# Designing a minibinder against a DUF4180 protein

The target is a DUF4180 domain-containing protein from Sphingobacterium thalpophilum. Its site combines helical surface with neighboring loops, and offers hydrophobic patches alongside charged side chains.

Target sequence: MKIDILKLNDEHIAEVSGDGILLKDLEDGLQIMADCGGVQAYKAILYQENISPDFFELKTRLAGDILQKYTLYDFDIAIVGDFERYNSKSLNDFIFESNKRKKINFVATRDEAIRKLTRS

Starting minibinder, 72 residues: SKLIETIAKVASLIERVAKNSSDTEKFMKELSELSKELLEEVKNTKDSKDKIILLELIFALFREFRKLQKKQ

Computed backbone of the complex, before any changes:
């Protein structure tokens, strides 16, 4: 797992990347938040290709469990990926509602992720 | 038992911060140092339940650190 720090408008944003799946369970989700906080980043960019497909299957409750903790500890994220490819009404509704808030963002590009995380 | 001692150590620090929050620089250093100590302890922890508890203690420390940081 690689963490690159972006310093924008007095914001420290952690860009989390790596080979393969970095987020497969609740423990991984908490570890990512802890590693980011350890370098004083409380905002992060994550990539869909590094996230287990189970996250995007709402019946697993993986997304709900992880994102509840991120919201609880004021850890804002943006997930960069292609979310139009999903045919699940419940997932699409979840993504739509999540994107109305500043906490958890599903975006198509890295630039959009940065804009969502640095908006005032 | 070691985990219980760690929980007590974190709780004691947070309580001291709440009682004496005017000494922000001192407590920010203490919170940061304890957070680093717990991050190392997580690496040496194999039990998933214990690891999650340690991680949540770290988040409580981060929360207190951020509160003091906003006062500066």
């Amino acid at each position: 797992m690689k963490i690159d720090i972006l310093k924008l408008n007095d914001e420290h944003i952690a860009e989390v990347s790596g080979d393969g799946i970095l987020l497969k369970d609740l423990e991984d989700g908490l570890q990512i938040m802890a590693d980011c906080g350890g370098v004083q980043a409380y905002k992060a960019i994550l990539y869909q290709e590094n996230i287990s497909p189970d996250f995007f299957e709402l019946k697993t409750r993986l997304a709900g469990d992880i994102l509840q903790k991120y919201t609880l500890y004021d850890f804002d994220i943006a997930i960069v990926g292609d979310f139009e490819r999903y045919n699940s009404k419940s997932l699409n509704d979840f993504i739509f509602e999540s994107n109305k808030r500043k906490k958890i963002n599903f975006v198509a590009t890295r630039d959009e992720a940065i804009r969502k995380l640095t908006r005032s | 038992s070691k985990l219980i001692e760690t929980i007590a150590k974190v709780a004691s620090l947070i309580e001291r911060v709440a009682k004496n929050s005017s000494d922000t620089e001192k407590f920010m250093k203490e919170l940061s140092e304890l957070s680093k100590e717990l991050l190392e302890e997580v690496k040496n922890t194999k039990d998933s339940k214990d690891k999650i508890i340690l991680l949540e203690l770290i988040f409580a420390l981060f929360r207190e650190f951020r509160k003091l940081q906003k006062k500066q």

Every structure and outcome here comes from comparing computed models, and none is measured.

The starting design meets the target mainly through its helix 3, which runs from target Glu27 past Leu30 and Ala34 toward Tyr42 and Asp74. Each step makes substitutions in the current lead, the best design so far, and is judged against it.

## Helix 3 and the loop before helix 2

Problem 1. Is predicted binding lost with Leu55Val?

Solution. Yes, it declines sharply. Binder Leu55, in helix 3, rests against target Leu30 and Gln31. With valine, the model finds no reliable placement for the binder. Valine is shorter and less suited to a helix, so it may fail to fill this spot.

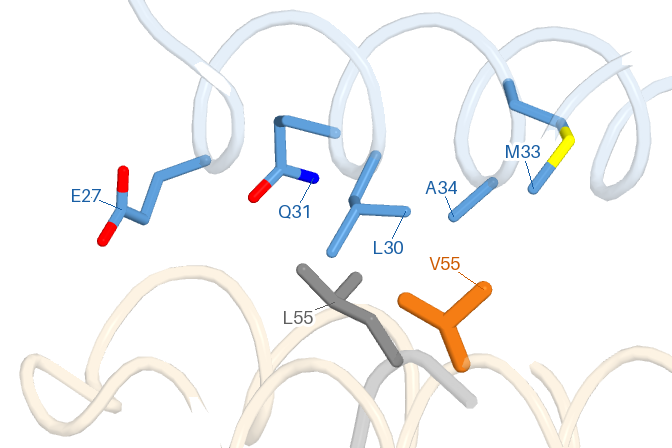
Leu55Val near target Leu30 and Gln31, with the old side chain gray, the new one orange and target residues blue. Only one of the repeated predictions is pictured each time, with dashes for its possible hydrogen bonds; a bond that most other predictions lack is treated as absent in the text.

Problem 2. Does modelled binding get worse or better with Arg66Ile?

Solution. Much worse, most likely. Arg66, late in helix 3, lies against target Tyr42 and Asp74, forming both a salt bridge and a backbone hydrogen bond with the aspartate. Isoleucine keeps only the Tyr42 contact. Its hydrocarbon side chain offers neither charge nor a hydrogen-bond donor, which probably explains the drop.

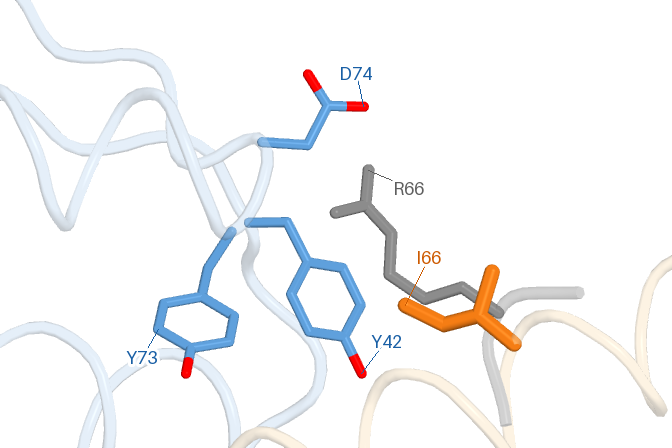
Arg66Ile beside target Tyr42, Tyr73 and Asp74.

Problem 3. Should Asp23Leu be considered a downgrade from the current lead?

Solution. Yes, a large predicted downgrade. Neither residue at this binder loop position touches the target consistently, so the contacts offer no explanation. The aspartate might help organize the start of helix 2.

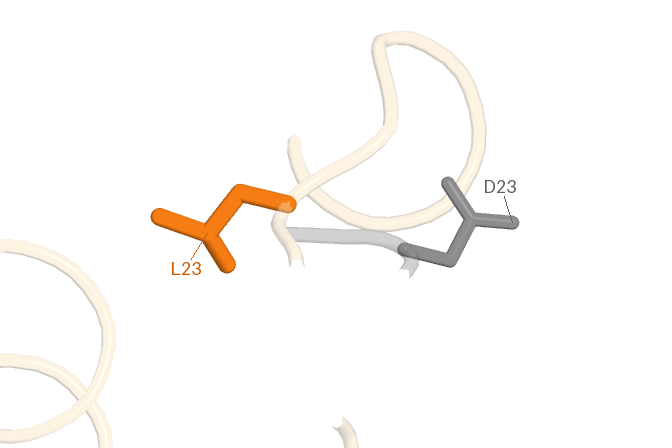
Asp23Leu, with the old binder overlaid on the new pose and no target residue near enough to show.

Problem 4. Good or bad for predicted binding: Ala60Ser?

Solution. Neither good nor bad. This helix 3 position makes no lasting target contact as alanine or serine, and there seems to be room for a small hydroxyl group. The lead keeps alanine.

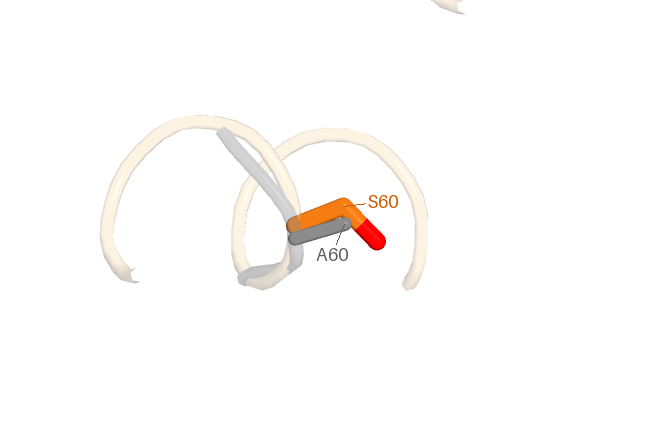
Ala60Ser, with no target residue close enough to draw.

Problem 5. Does Lys51Leu tend to improve or spoil modelled binding?

Solution. It tends to spoil it badly. Lys51, early in helix 3, lies along target Glu27 and pairs with its charge, whereas leucine has no stable partner. The binder shifts: its Ser48 loses a hydrogen bond to Glu27, its Ile52 leaves target Leu30, and its Leu39 trades target Ala34 for Gln31. New contacts with target Lys69 and Tyr73 do not compensate. The salt bridge probably helps hold the helix in position.

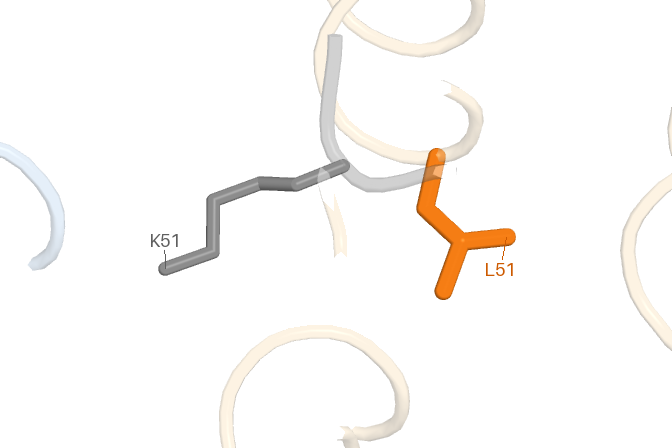
Lys51Leu, with the old binder superimposed on the new pose and no target residue within drawing range.

## The surface near target Tyr42 and Tyr73

Problem 6. Is predicted binding lost with Thr24Leu and Arg66His together?

Solution. Yes, it falls steeply. Position 24, in helix 2, stays off the target. Histidine at 66 retains target Tyr42 but loses Asp74, as expected of a shorter, mostly uncharged side chain. Binder Phe59 also moves from target Leu30 and Ala34 toward Gly37 and Tyr42. Losing Asp74 echoes step 2, although the two substitutions cannot be judged separately.

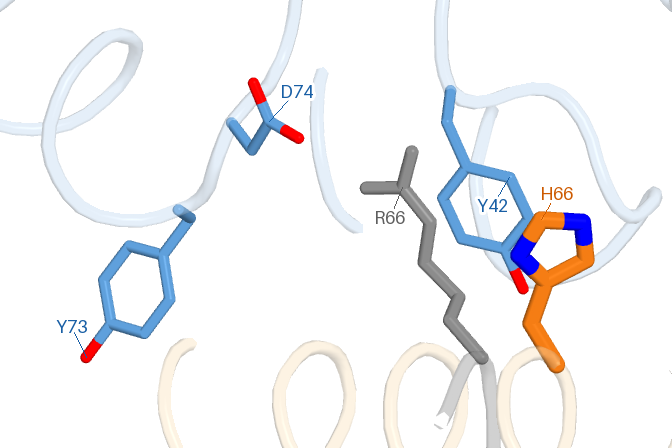
Arg66His with target Tyr42, Tyr73 and Asp74.

Problem 7. Is modelled binding worse or better with Phe62Met and Arg66Leu?

Solution. Far worse, most likely. Binder Phe62, in helix 3, covers target Ala34, Gly37, Gly38 and Tyr42. This pair removes both its ring and the charge facing Asp74, and no dependable bound arrangement emerges. Either loss could contribute.

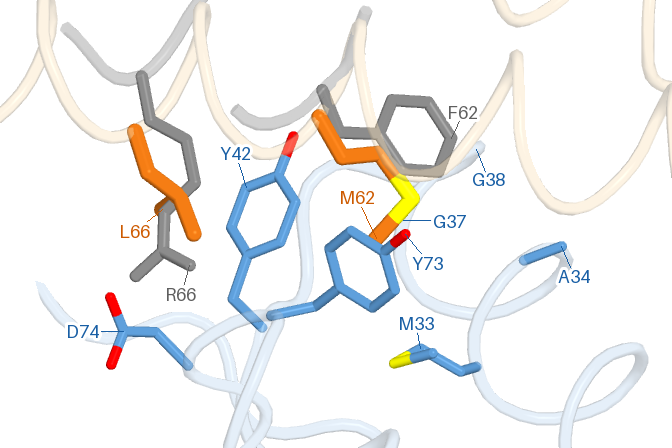
Phe62Met and Arg66Leu near target Ala34, Gly37, Gly38, Tyr42 and Asp74.

Problem 8. Is Leu55Asn a downgrade from the current lead?

Solution. Yes, a severe one in the prediction. Asparagine still touches target Leu30 and forms a hydrogen bond to Gln31, while binder Phe65 loses target Gln40. Taken with the valine result, this suggests that position 55 needs leucine's hydrophobic reach, which a new hydrogen bond does not replace.

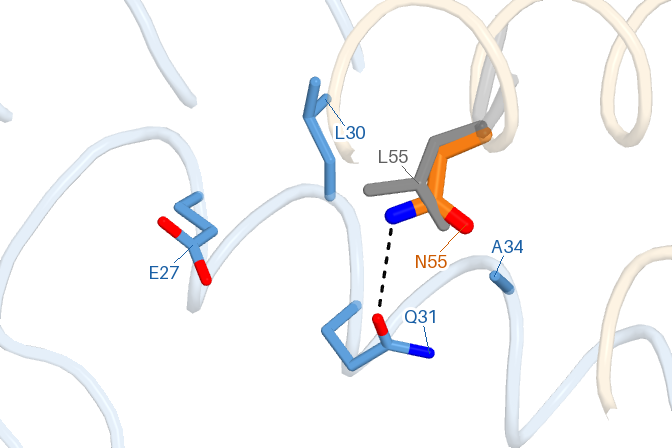
Leu55Asn among target Glu27, Leu30, Gln31 and Ala34.

Problem 9. Good or bad for computed binding: Phe62Leu?

Solution. Very bad. Leucine retains target Gly37 but gives up Ala34, Gly38 and Tyr42. Glycines leave the target's helix backbone exposed, and a broad, flat ring plausibly covers that surface better than a branched aliphatic side chain.

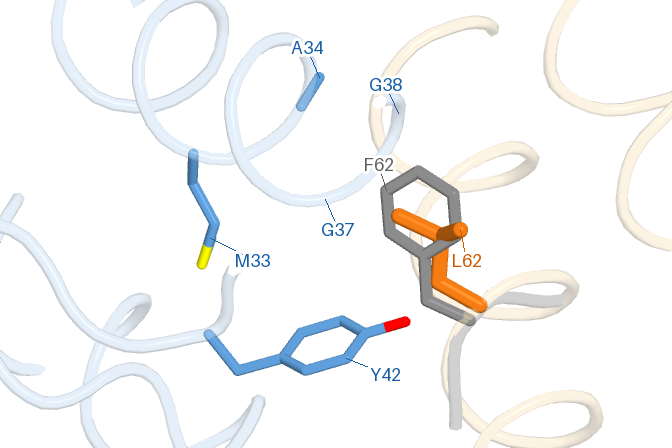
Phe62Leu facing target Ala34, Gly37, Gly38 and Tyr42.

Problem 10. Would Ala60Trp be expected to improve or spoil binding?

Solution. To spoil it considerably. Where alanine makes no contact, tryptophan only grazes target Tyr73. Binder Glu56 settles against target Lys69, but binder Phe59 slides off target Leu30 and Ala34 toward Gly37 and Tyr42. Since serine is tolerated at 60, the likely trouble is bulk disturbing the neighboring packing.

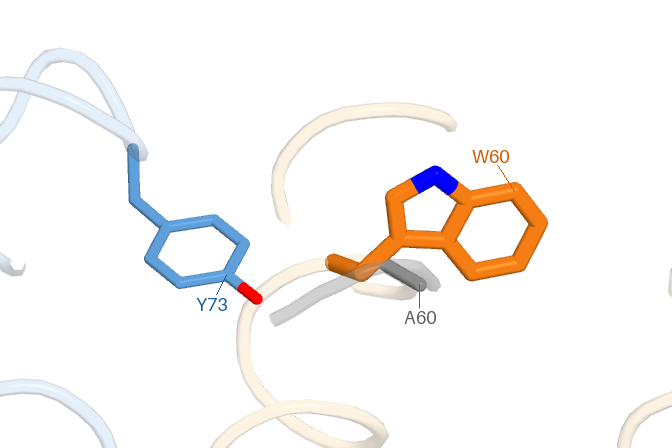
Ala60Trp next to target Tyr73.

## Helices 2 and 3 along the target helix

Problem 11. Is predicted binding lost with Leu39Ser?

Solution. Yes, it drops heavily. Leu39 reaches from binder helix 2 to target Ala34. Small, polar serine loses that contact, and binder Phe65 parts from target Gln40. The leucine probably supplies hydrophobic support alongside helix 3.

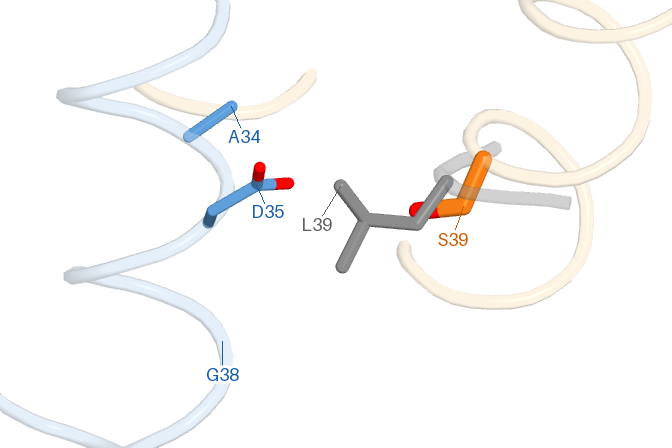
Leu39Ser near target Ala34, Asp35 and Gly38.

Problem 12. Does modelled binding get worse or better with Phe65Ala?

Solution. Worse, most likely, though less drastically than in step 11. Phe65, late in helix 3, leans on target Gln40, which alanine does not reach. The cost could come from that contact or from the ring's packing within the binder.

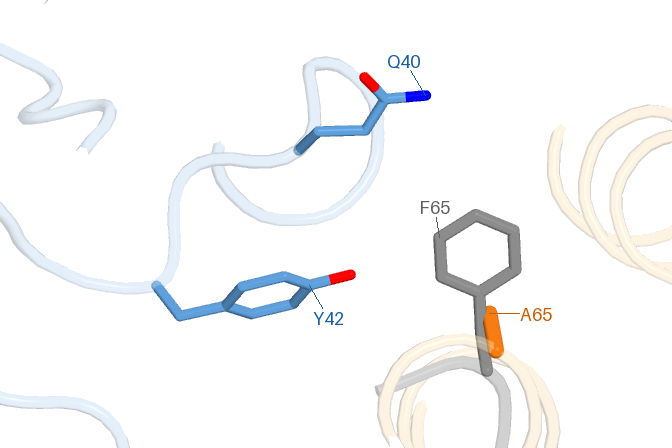
Phe65Ala beside target Gln40 and Tyr42.

Problem 13. Should Glu56Trp with Phe62His count as a downgrade from the current lead?

Solution. Yes, a major predicted downgrade. Glu56, in helix 3, forms a salt bridge with target Lys69; tryptophan abandons it and merely brushes Tyr73. The smaller histidine ring at 62 keeps target Ala34 and Gly37 but not Gly38 or Tyr42. Binder Ile52 also leaves target Leu30. Both substitutions remove contacts, so neither can take sole blame.

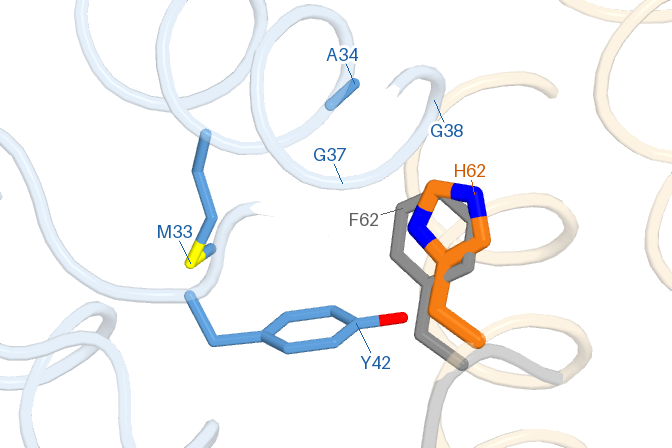
Phe62His facing target Ala34, Gly37, Gly38 and Tyr42.

Problem 14. Good or bad for predicted binding: Glu56Asp with Phe65Ile?

Solution. Very bad. Aspartate preserves the negative charge, but exchanges the salt bridge to target Lys69 for a hydrogen bond to Tyr73, perhaps because it is shorter. Isoleucine at 65 loses target Gln40. Their separate costs are unknown.

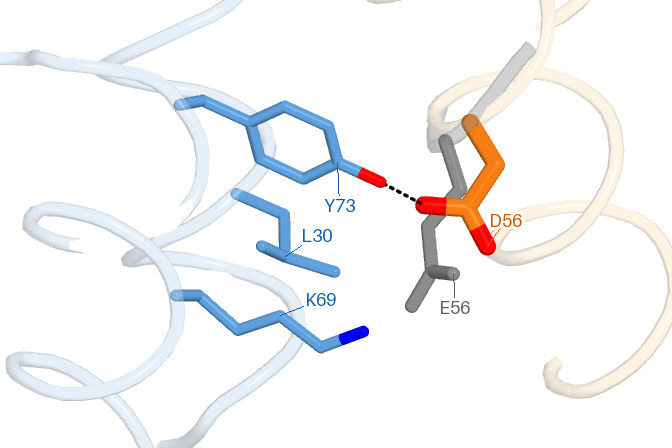
Glu56Asp with target Leu30, Lys69 and Tyr73.

Problem 15. Do Val42Tyr and Phe62Pro tend to improve or spoil modelled binding?

Solution. They tend to spoil it. In binder helix 2, Val42 only skims target Gln31, while tyrosine packs against Gln31 and Ala34. Proline at 62, a poor helix residue, keeps only the target's own Tyr42. The binder repositions, and helix 2 gains target Asp35, Gly38 and Gln40, while binder Ser48 and Lys51 release target Glu27. The new contacts may offset part of the damage.

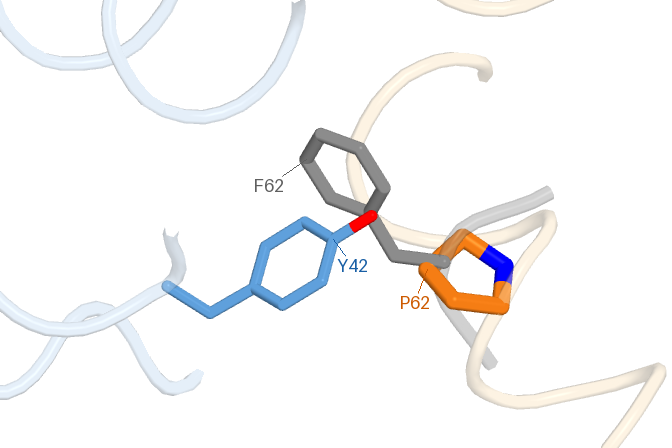
Phe62Pro near target Tyr42, with the old binder overlaid on the new pose.

Problem 16. Is predicted binding lost with Phe62Val?

Solution. Yes, it declines greatly. Valine touches only target Tyr42, leaving Ala34 and the glycines, and binder Phe65 loses target Gln40. Like leucine, it suggests that hydrophobicity alone is not enough at 62.

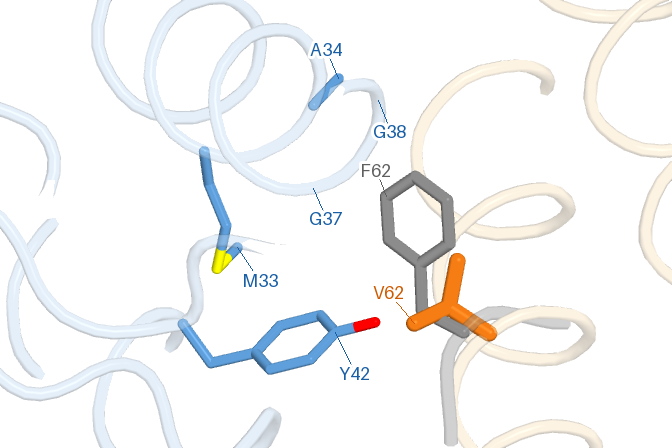
Phe62Val opposite target Ala34, Gly37, Gly38 and Tyr42.

## Around target Met33 and Ala34

Problem 17. Does modelled binding get worse or better with Phe59Ile?

Solution. Better, most likely. In the middle of helix 3, isoleucine contacts the same target residues as phenylalanine: Leu30, Met33, Ala34 and Tyr73. Binder Ile52 now also meets target Glu27, and binder Glu56 meets target Leu30. A less bulky hydrophobic side chain may let the helix seat more snugly. Binder Phe65 loses target Gln40, so that contact appears dispensable here. This design becomes the current lead.

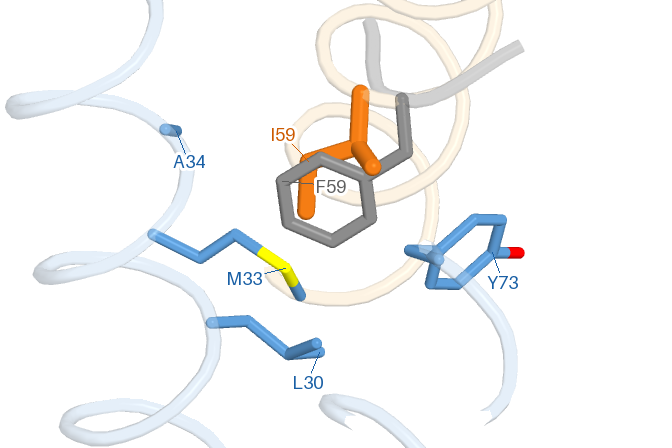
Phe59Ile among target Leu30, Met33, Ala34 and Tyr73.

Problem 18. Is Phe27His with Ile59Leu a downgrade from the current lead?

Solution. No, a predicted upgrade. Binder position 27, in helix 2, has no regular target contact before or after. Leucine at 59 keeps target Met33, Ala34 and Tyr73, and exchanges Leu30 for Phe75. Binder Glu56 gains packing against target Lys69 and Tyr73, and binder Arg63 picks up the hydrogen bond to the target Leu72 backbone also seen at the start. Leucine's branching may suit this pocket, but an indirect contribution from binder His27 cannot be excluded. Both substitutions are carried forward.

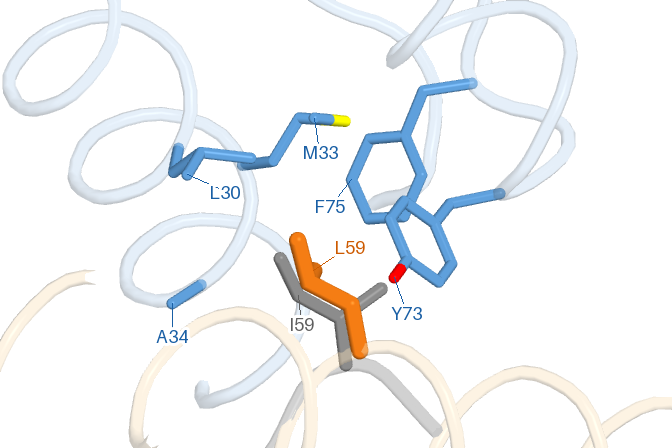
Ile59Leu among target Leu30, Met33, Ala34, Tyr73 and Phe75.

Problem 19. Good or bad for predicted binding: Phe62Gln with Arg63Met?

Solution. Neither good nor bad. Glutamine loses target Gly38 and Tyr42, but keeps Gly37 and hydrogen-bonds to the Ala34 backbone. Next door, methionine retains target Tyr73 without arginine's bond to Leu72. Binder Phe65 and Gln69 both engage target Gln40, while binder Glu56 loses packing on target Lys69 and binder Leu59 leaves target Phe75. Gains and losses apparently balance, so the ring at 62 is replaceable in this setting. The current lead stays.

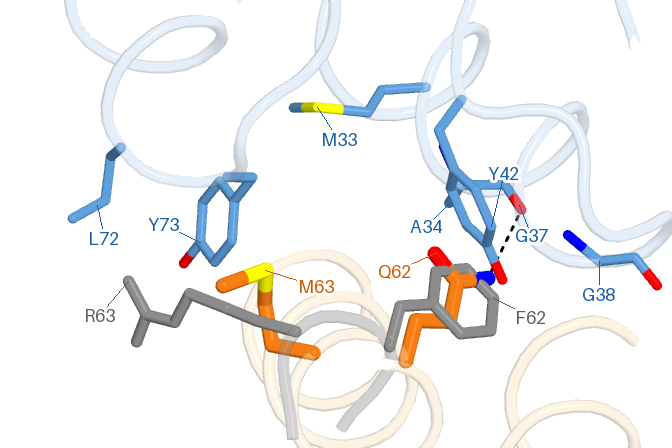
Phe62Gln and Arg63Met near target Ala34, Gly37, Tyr42, Leu72 and Tyr73.

## What the target wants from a binder

The best design is that of step 18, which differs from the start by Phe27His and Phe59Leu. It is predicted to bind far better, with a confidently modelled interface.

Final sequence: SKLIETIAKVASLIERVAKNSSDTEKHMKELSELSKELLEEVKNTKDSKDKIILLELILALFREFRKLQKKQ

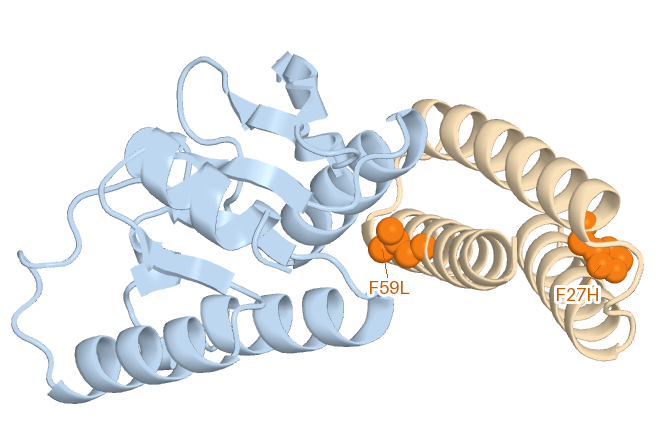
The final complex, with the target pale blue, the binder pale orange and side chains changed from the start as orange spheres.

The predictions favor a hydrophobic strip on helix 3. Binder Leu55 lies against target Leu30 and Gln31, and a medium-sized aliphatic residue at 59 sits against target Met33, Ala34 and Tyr73. Binder Phe62 covers the target's glycines and Tyr42, with glutamine comparable only as tried, alongside Met63 in the improved design. From helix 2, binder Leu39 adds support at target Ala34.

Around this strip, the models favor long, complementary charged side chains: binder Lys51 for target Glu27, binder Glu56 for target Lys69, and binder Arg66 for target Asp74. The support for Glu56 is less direct, since it is only ever changed together with another residue.

The predictions argue against removing those charges, shortening binder Leu55 or Leu39, putting leucine or valine at 62, or adding bulk at 60. They also favor keeping binder Asp23 and Phe65, although neither steadily touches the target in the final model.